Designing a minibinder against a Pseudomonas DUF7673 domain-containing protein

Target sequence: MDMATRSALEHLLALAERDTTQSSKVANFLLAWWNAPENGGFDFADLYGLNQQTASCCGVVFSWIAQNGATPEAIGYAPRFRALALKWHGIK

Starting binder: MSEKERASEEFLRAMKRLAKKGYTLRIKKDPEGGQIFILANSDETAPFYDSEEFSEAIREIANQ

Folding the sequences together gives this model.
Amino acid sequence: MDMATRSALEHLLALAERDTTQSSKVANFLLAWWNAPENGGFDFADLYGLNQQTASCCGVVFSWIAQNGATPEAIGYAPRFRALALKWHGIK
Amino acid sequence: MSEKERASEEFLRAMKRLAKKGYTLRIKKDPEGGQIFILANSDETAPFYDSEEFSEAIREIANQ
């Protein structure tokens, strides 16, 4: 994964790990990439709830996913994605 | 504008067009180890078993 895409992914992860109005939408975007049957999907309409910088980061990451077909596990992000799934879709 | 910037802009444009048509995205593991990209709305479900095919479909949507 190139530096520009990694920076976009880190922006999205940092936002998804918070509790702002955009955080749940970004988490759904990321979790749709990881283990989607248990995490639901990403509703593209939620893009309109994101600021311009965040939506642009989604475009960068989405284009990379589509071109590379890699999983978050393959690029070393599994623990962070597991934590997001627990935060937004799981009850401890 | 670089090729990567052009690609990301194309994909964001396609995402917005998919939003207008009511689509969701899911990405699932293929039993053989690959990824399955699934675009679905109330009328249809369209699976893509190859990232190359998915990328071409997204570019086509971006440039409609």

Nothing here is measured in a lab: every structure and every verdict on a change is a computer prediction.

Problem. In the binder's first helix, Lys16 hydrogen-bonds to the backbone of target Tyr48, and Ala19 touches target Phe44 and Tyr48. In its second helix, Phe54 meets target Phe62 and Ala66. What follows from changing lysine 16 to arginine, alanine 19 to arginine and phenylalanine 54 to tyrosine?

Solution. Predicted affinity decreases sharply, and the starting design remains the incumbent, the best so far. The mutant cannot be placed reliably on the target. Arginine may be too large for the space Ala19 fills, though any of the changes could be responsible.

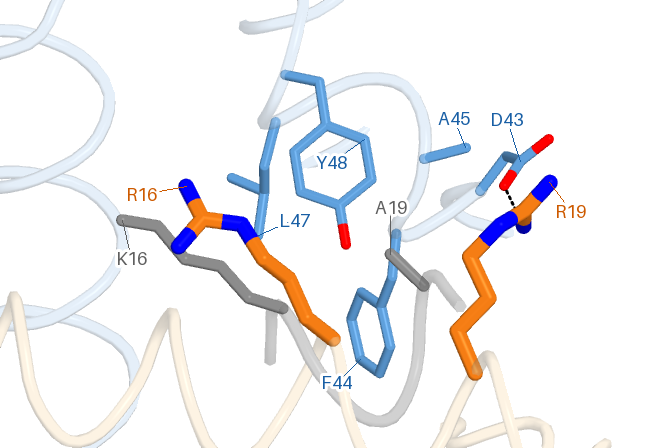
Alanine 19 to arginine and lysine 16 to arginine near target Phe44, Leu47 and Tyr48, with old side chains gray, new ones orange and target residues blue. In every panel, a dashed line is a polar contact in that particular model; only those that persist from model to model count as bonds in the text.

Problem. Binder Leu18, in the first helix, touches target Phe44, while Lys28, in the first strand, has no steady partner. How do leucine 18 to asparagine and lysine 28 to valine fare?

Solution. The mutant ranks far lower. Asn18 still reaches target Phe44 and Val28 finds no lasting contact, but binder Ile58 loses target Phe62. A polar amide is probably a poor substitute for leucine beside an aromatic ring.

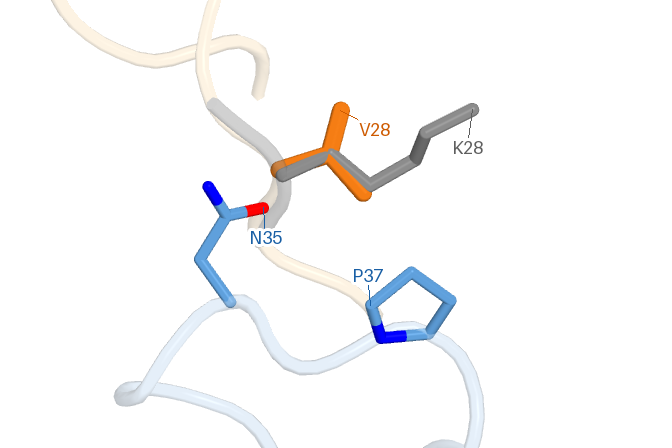
Lysine 28 to valine, with target Asn35 and Pro37.

Problem. Binder Tyr23, in the first strand, pairs backbone to backbone with target Phe44 and also rests against it. Ile58, in the second helix, touches target Phe62. What about tyrosine 23 to isoleucine with isoleucine 58 to methionine?

Solution. This is a predicted loss. Both new residues keep their partners, yet binder Met15 loses target Phe29 and Cys58, and binder Ile27 loses its backbone bond to target Ala32. The altered shapes may disturb the fit nearby.

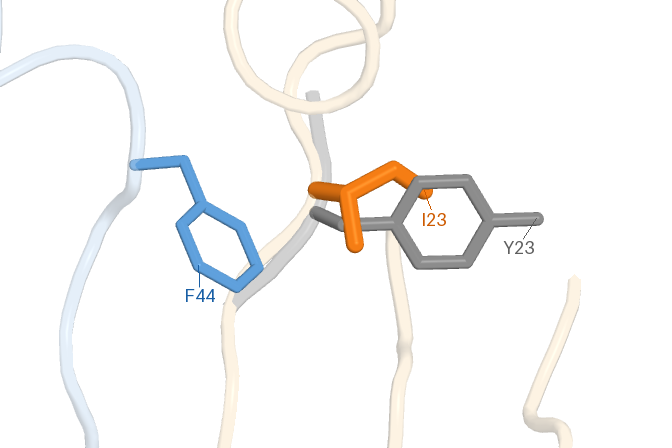
Tyrosine 23 to isoleucine beside target Phe44.

Problem. Binder Gln35, in the second strand, touches target Gly69 and Thr71 and hydrogen-bonds to the backbone of Ala70. What happens when glutamine 35 to alanine accompanies lysine 28 to glutamate, at the unpartnered strand position?

Solution. Predicted affinity decreases. Glu28 reaches target Asn35, but binder Ala35 keeps only Gly69. Alanine has no amide to bond with this target loop, which may explain the decline.

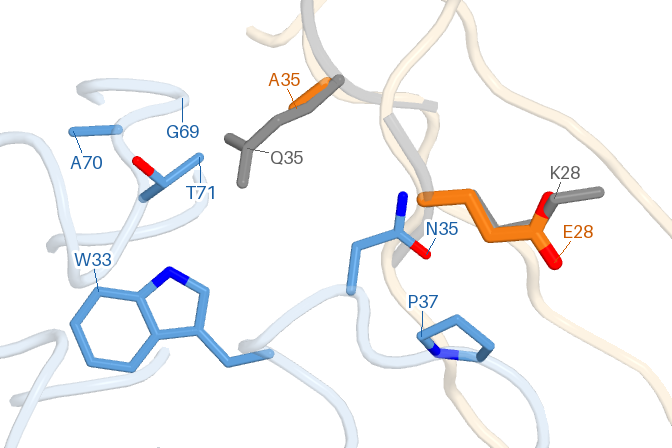
Glutamine 35 to alanine and lysine 28 to glutamate, with target Asn35, Gly69, Ala70 and Thr71.

Problem. Binder Ala19 and second-strand Leu39 both touch target Phe44. First-strand Ile27 lies against target Trp33 and bonds to Ala32 through its backbone. How does a mutant with alanine 19 to tyrosine, isoleucine 27 to glutamine and leucine 39 to serine rank?

Solution. It ranks much lower, with no dependable binding arrangement. Crowding at position 19 and polar replacements beside the target's aromatic rings are both plausible causes.

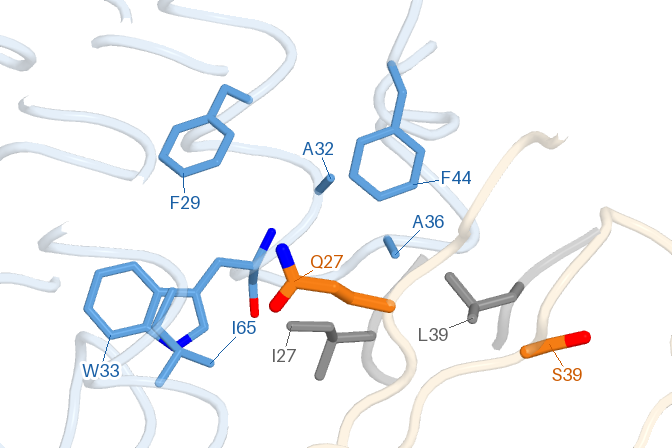
Isoleucine 27 to glutamine and leucine 39 to serine, overlaid on the incumbent's pose near target Ala32, Trp33 and Phe44.

Problem. In the binder's second helix, Ile58 meets target Phe62 and Arg59 only grazes target Gln67. What do isoleucine 58 to histidine and arginine 59 to phenylalanine do?

Solution. They bring a large predicted loss, and the binder's placement becomes uncertain. Histidine may be too polar or wrongly shaped for the spot beside Phe62.

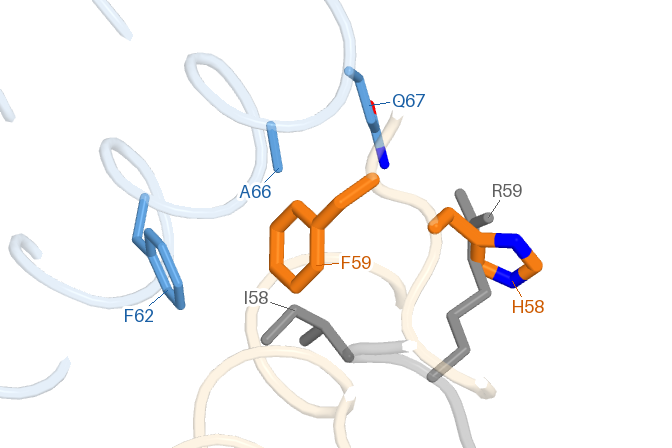
Isoleucine 58 to histidine and arginine 59 to phenylalanine, overlaid on the incumbent's pose by target Phe62, Ala66 and Gln67.

Problem. Along the binder's first helix, Ser8 touches target Val60, and Phe11 spans target Phe62, Ser63 and Ala66. Binder Gln35 holds the target loop at Ala70. What comes of serine 8 to glutamine, phenylalanine 11 to methionine and glutamine 35 to proline?

Solution. The mutant ranks lower. Gln8 keeps Val60, but Met11 misses Ala66, and Pro35 retains only Gly69. Methionine probably covers the target helix less fully than a ring, and proline cannot donate a hydrogen bond.

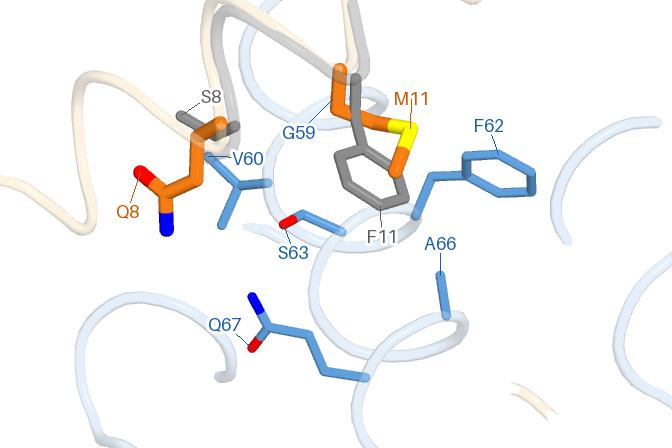
Phenylalanine 11 to methionine and serine 8 to glutamine along target Val60, Phe62, Ser63 and Ala66.

Problem. Binder Ala7, in the first helix, brushes target Ser63 and Gln67, while Phe54 covers target Phe62 and Ala66. How do alanine 7 to threonine and phenylalanine 54 to leucine compare with the incumbent?

Solution. Predicted affinity decreases steeply. Thr7 only skims Gln67, and Leu54 keeps Phe62 but not Ala66. Binder Met15 and Ile27 also lose contacts, suggesting that the smaller leucine may let the interface settle differently.

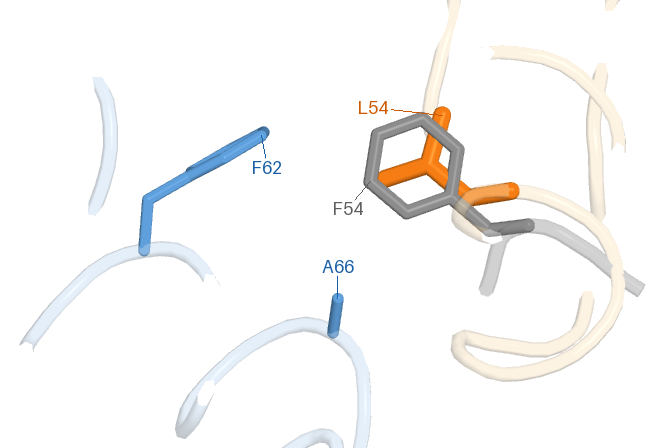
Phenylalanine 54 to leucine beside target Phe62 and Ala66.

Problem. Binder Ser8 sits against target Val60, and first-strand Lys29 forms a salt bridge with target Glu73. What is the effect of serine 8 to lysine and lysine 29 to glutamine?

Solution. The predicted loss is large. Lys8 still meets Val60, but Gln29 merely grazes target Thr71, and the salt bridge is gone. Losing that charge pair is a likely cost, as is placing a charge beside a nonpolar valine.

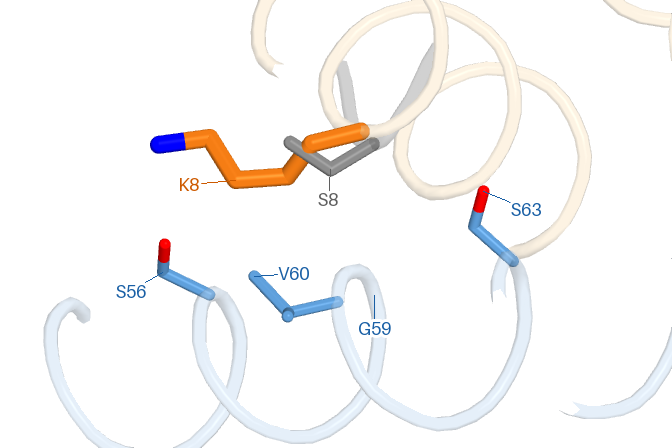
Serine 8 to lysine, with target Ser56, Gly59, Val60 and Ser63.

Problem. Binder Met15, in the first helix, nestles among target Phe29, Phe44, Leu47, Cys58 and Phe62, a turn away from binder Phe11 and its hold on Phe62, Ser63 and Ala66. What about phenylalanine 11 to leucine with methionine 15 to arginine?

Solution. The mutant falls far below the incumbent in rank and has no trustworthy modelled position. Burying arginine's charge in such an oily pocket is the likeliest reason, although the smaller Leu11 may contribute.

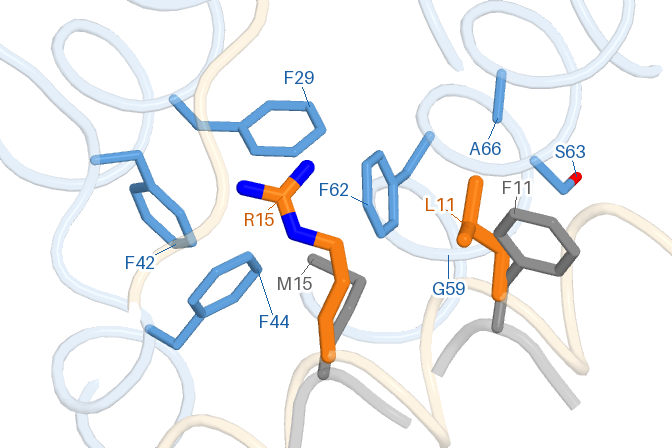
Methionine 15 to arginine and phenylalanine 11 to leucine, overlaid on the incumbent's pose among target Phe29, Phe44, Phe62 and Ala66.

Problem. On the binder's first strand, Tyr23 pairs with target Phe44, Ile27 meets target Ala32 and Trp33, and Lys29 bridges to target Glu73. How do tyrosine 23 to phenylalanine, isoleucine 27 to valine and lysine 29 to asparagine fare?

Solution. Predicted affinity decreases. Phe23 preserves tyrosine's contacts, while Val27 touches Ala32 and Trp33 without the backbone bond. Asn29 bonds to the backbone of target Trp34 and touches Thr71, which apparently does not make up for the missing salt bridge and strand bond.

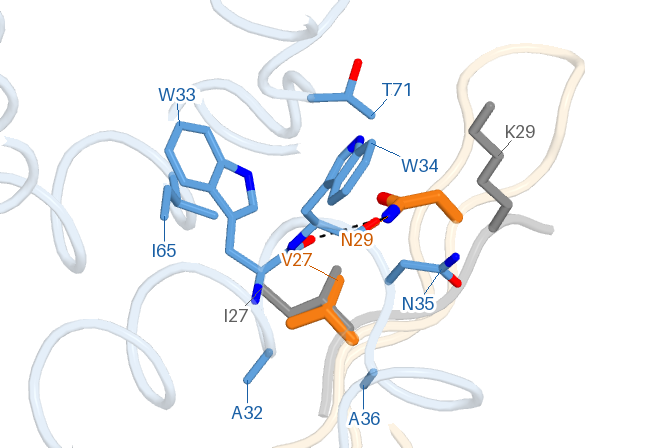
Isoleucine 27 to valine and lysine 29 to asparagine, with target Ala32, Trp33, Trp34 and Thr71.

Problem. Binder Lys16 touches target Tyr48 and bonds to its backbone, first-strand Thr24 touches target Phe42 and Asp43, and second-helix Glu52 has no steady partner. What follows from lysine 16 to phenylalanine, threonine 24 to serine and glutamate 52 to asparagine?

Solution. The mutant ranks higher and becomes the incumbent, so all three changes carry forward. Phe16 gives up the hydrogen bond but lies against target Leu47 and Tyr48, and binder Leu12 gains target Gly59. Ser24 makes only glancing contact, and Asn52 has no steady partner. A ring on this hydrophobic patch plausibly helps, though the changes are not tested separately.

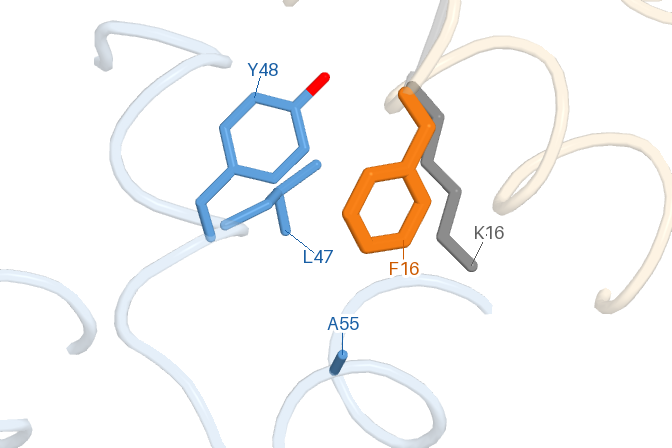
Lysine 16 to phenylalanine, with target Leu47, Tyr48 and Ala55.

Problem. On the incumbent's first strand, Leu25 pairs with the backbone of target Phe42 and touches Phe44 and Phe62, while Arg26 and Lys28 now touch target Ala36 and Pro37, respectively. What do leucine 25 to valine, arginine 26 to tyrosine and lysine 28 to valine do?

Solution. The result is a predicted loss. The new residues keep those partners, and Tyr26 adds target Gly40 and Gly41, but binder Met15 loses target Phe29 and Cys58. Added contact at the edge may not compensate for a poorer fit in the pocket.

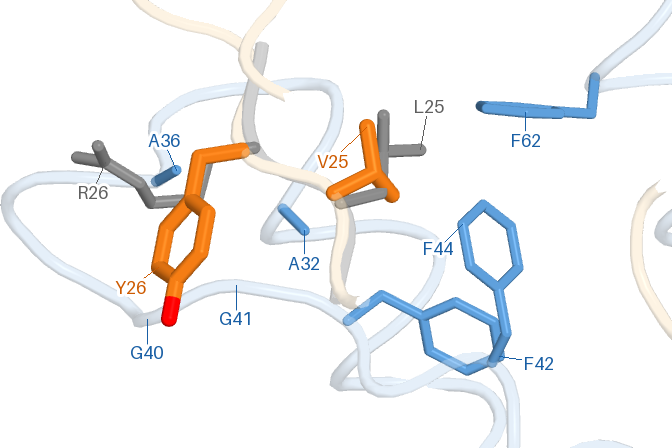
Leucine 25 to valine and arginine 26 to tyrosine, with target Ala36, Gly40, Gly41, Phe42, Phe44 and Phe62.

Problem. Binder Phe11 spans target Phe62, Ser63 and Ala66, its helix neighbor Leu12 touches target Ala55 and Gly59, and binder Gln35 touches target Gly69 and Thr71. How do phenylalanine 11 to methionine, leucine 12 to lysine and glutamine 35 to proline rank?

Solution. Together they rank far lower. Met11 again misses Ala66, and Pro35 misses Thr71. Lys12 trades Gly59 for a hydrogen bond to target Ser56, probably a poor exchange for leucine's close nonpolar fit.

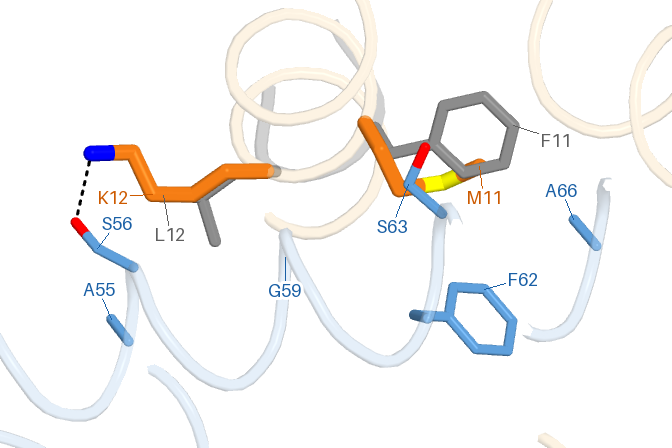
Phenylalanine 11 to methionine and leucine 12 to lysine along target Ala55, Ser56, Gly59, Phe62 and Ala66.

Problem. Binder Leu25 and Ile58 both touch target Phe62, with Leu25 also meeting Phe42 and Phe44. What happens with leucine 25 to alanine and isoleucine 58 to tyrosine?

Solution. Predicted affinity decreases greatly. Ala25 keeps its backbone pairing and Phe44 but falls short of Phe62, which Tyr58 still touches. Binder Met15 loses target Phe29 and Cys58. A gap at one position and extra bulk at the other may distort the hydrophobic core.

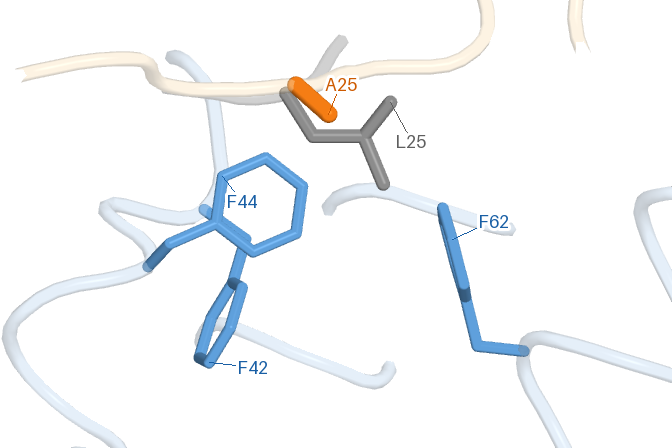
Leucine 25 to alanine, with target Phe42, Phe44 and Phe62.

Problem. Binder Leu12 faces target Ala55 and Gly59, Ala19 faces target Phe44 and Tyr48, and Gln35 faces target Gly69 and Thr71. What comes of leucine 12 to asparagine, alanine 19 to tyrosine and glutamine 35 to tryptophan?

Solution. A heavy predicted loss follows, with no reliable docking. The same happens in the earlier mutants that enlarge Ala19, hinting at limited room there, though other changes accompany it each time.

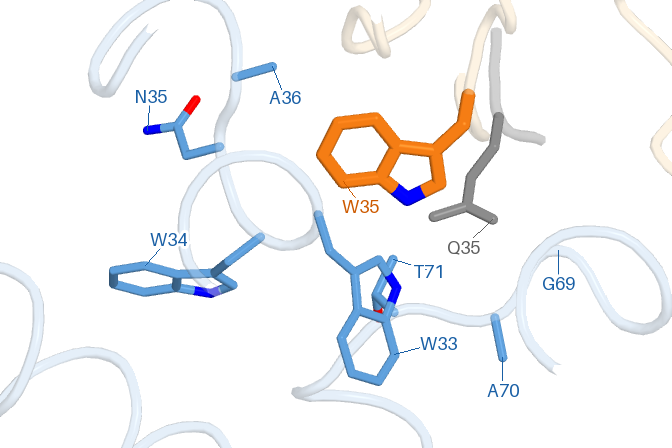
Glutamine 35 to tryptophan, with target Trp33, Gly69, Ala70 and Thr71.

Problem. Binder Leu12 rests on target Ala55 and Gly59, and Leu25 on target Phe44 and Phe62. How do leucine 12 to phenylalanine and leucine 25 to isoleucine fare?

Solution. The mutant ranks much lower. Ile25 keeps its partners, but Phe12 moves from Gly59 to Ser56. Binder Ser8, Met15 and Tyr23 lose their side-chain contact with target Val60, Phe29 and Phe44, respectively. Shape seems to matter here as well as hydrophobicity.

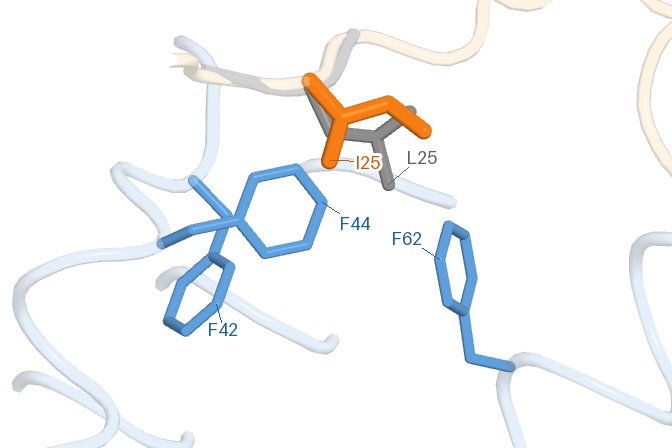
Leucine 25 to isoleucine, with target Phe42, Phe44 and Phe62.

Problem. Binder Tyr23 meets target Phe44 through both backbone and side chain, while Leu12 touches target Ala55 and Gly59. What about leucine 12 to lysine with tyrosine 23 to glutamate?

Solution. There is a large decrease in predicted affinity. Lys12 again bonds to target Ser56 and leaves Gly59, and Glu23 keeps only its backbone bond. Both changes put charge where nonpolar contact was, which probably weakens the fit.

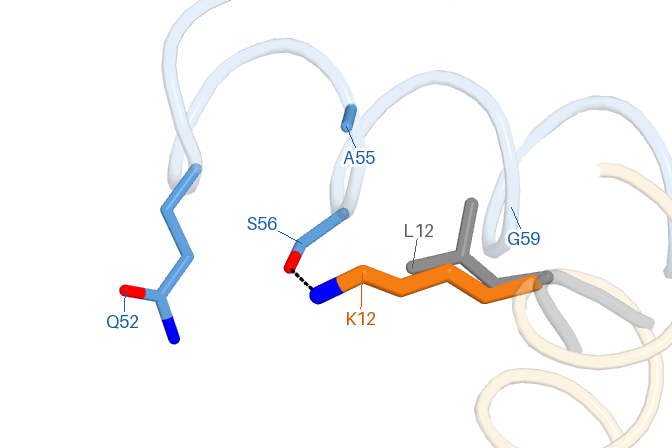
Leucine 12 to lysine, with target Gln52, Ala55, Ser56 and Gly59.

Problem. Binder Arg26 touches target Ala36, and Ser51, in the second helix, lightly brushes target Ala66 and Gln67. What is the effect of arginine 26 to alanine and serine 51 to asparagine?

Solution. This is a predicted gain, and both changes enter the new incumbent. Asn51 hydrogen-bonds to the backbones of target Ala66 and Gln67 and touches Gly69. Ala26 makes little contact, while binder Ile27 gains a backbone bond to target Ala36 and binder Phe37 loses target Ile65 and Ala66. The amide may reach the end of the target helix better than serine does, but trimming Arg26 could also help.

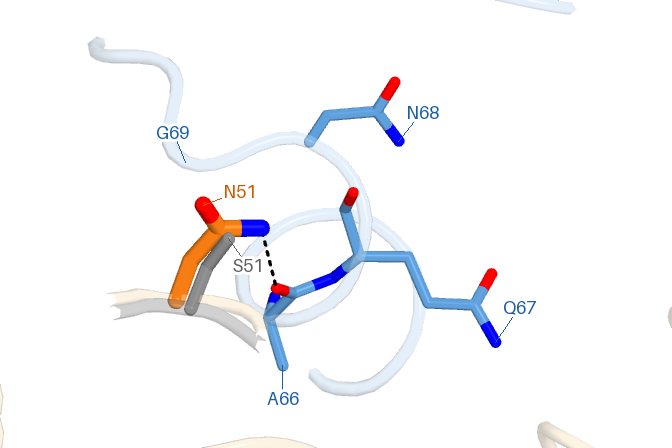
Serine 51 to asparagine, with target Ala66, Gln67, Asn68 and Gly69.

The best design overall is this incumbent, with binder Phe16, Ser24, Ala26, Asn51 and Asn52. It ranks far higher than the start, and its interface is predicted with confidence.

Final binder: MSEKERASEEFLRAMFRLAKKGYSLAIKKDPEGGQIFILANSDETAPFYDNNEFSEAIREIANQ

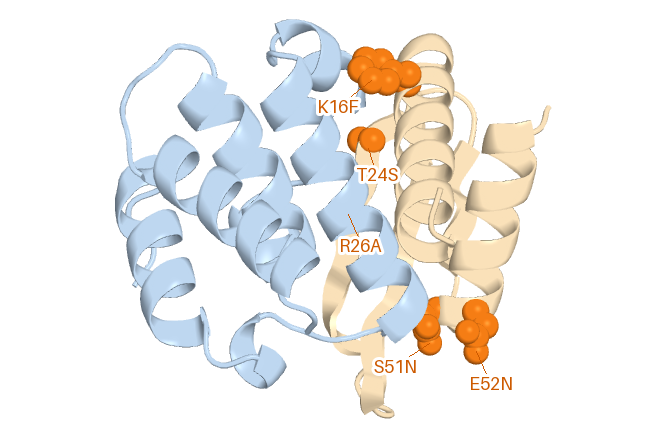
The whole final complex, with the target pale blue, the binder pale orange and the side chains that differ from the start as orange spheres.

What does this target want from a binder? Because changes come in groups, each preference is an inference, but the predictions favor a closely fitted hydrophobic core around target Phe44 and Phe62. On the binder, that means Met15 in the pocket, aromatic rings at 11, 23 and 54, leucines at 12, 18, 25 and 39, Ile58, and a small Ala19. They also favor Phe16 against target Leu47 and Tyr48.

Around the core, the predictions favor backbone pairing from binder Tyr23, Leu25 and Ile27, a positive Lys29 opposite target Glu73, and amides at binder positions 35 and 51 that reach the target backbone from Ala66 to Ala70. Small side chains suffice at binder positions 24 and 26. The predictions disfavor charged or polar groups in the core, bulk at binder position 19, and even modest reshaping of core side chains, which often loosens Met15 in its pocket.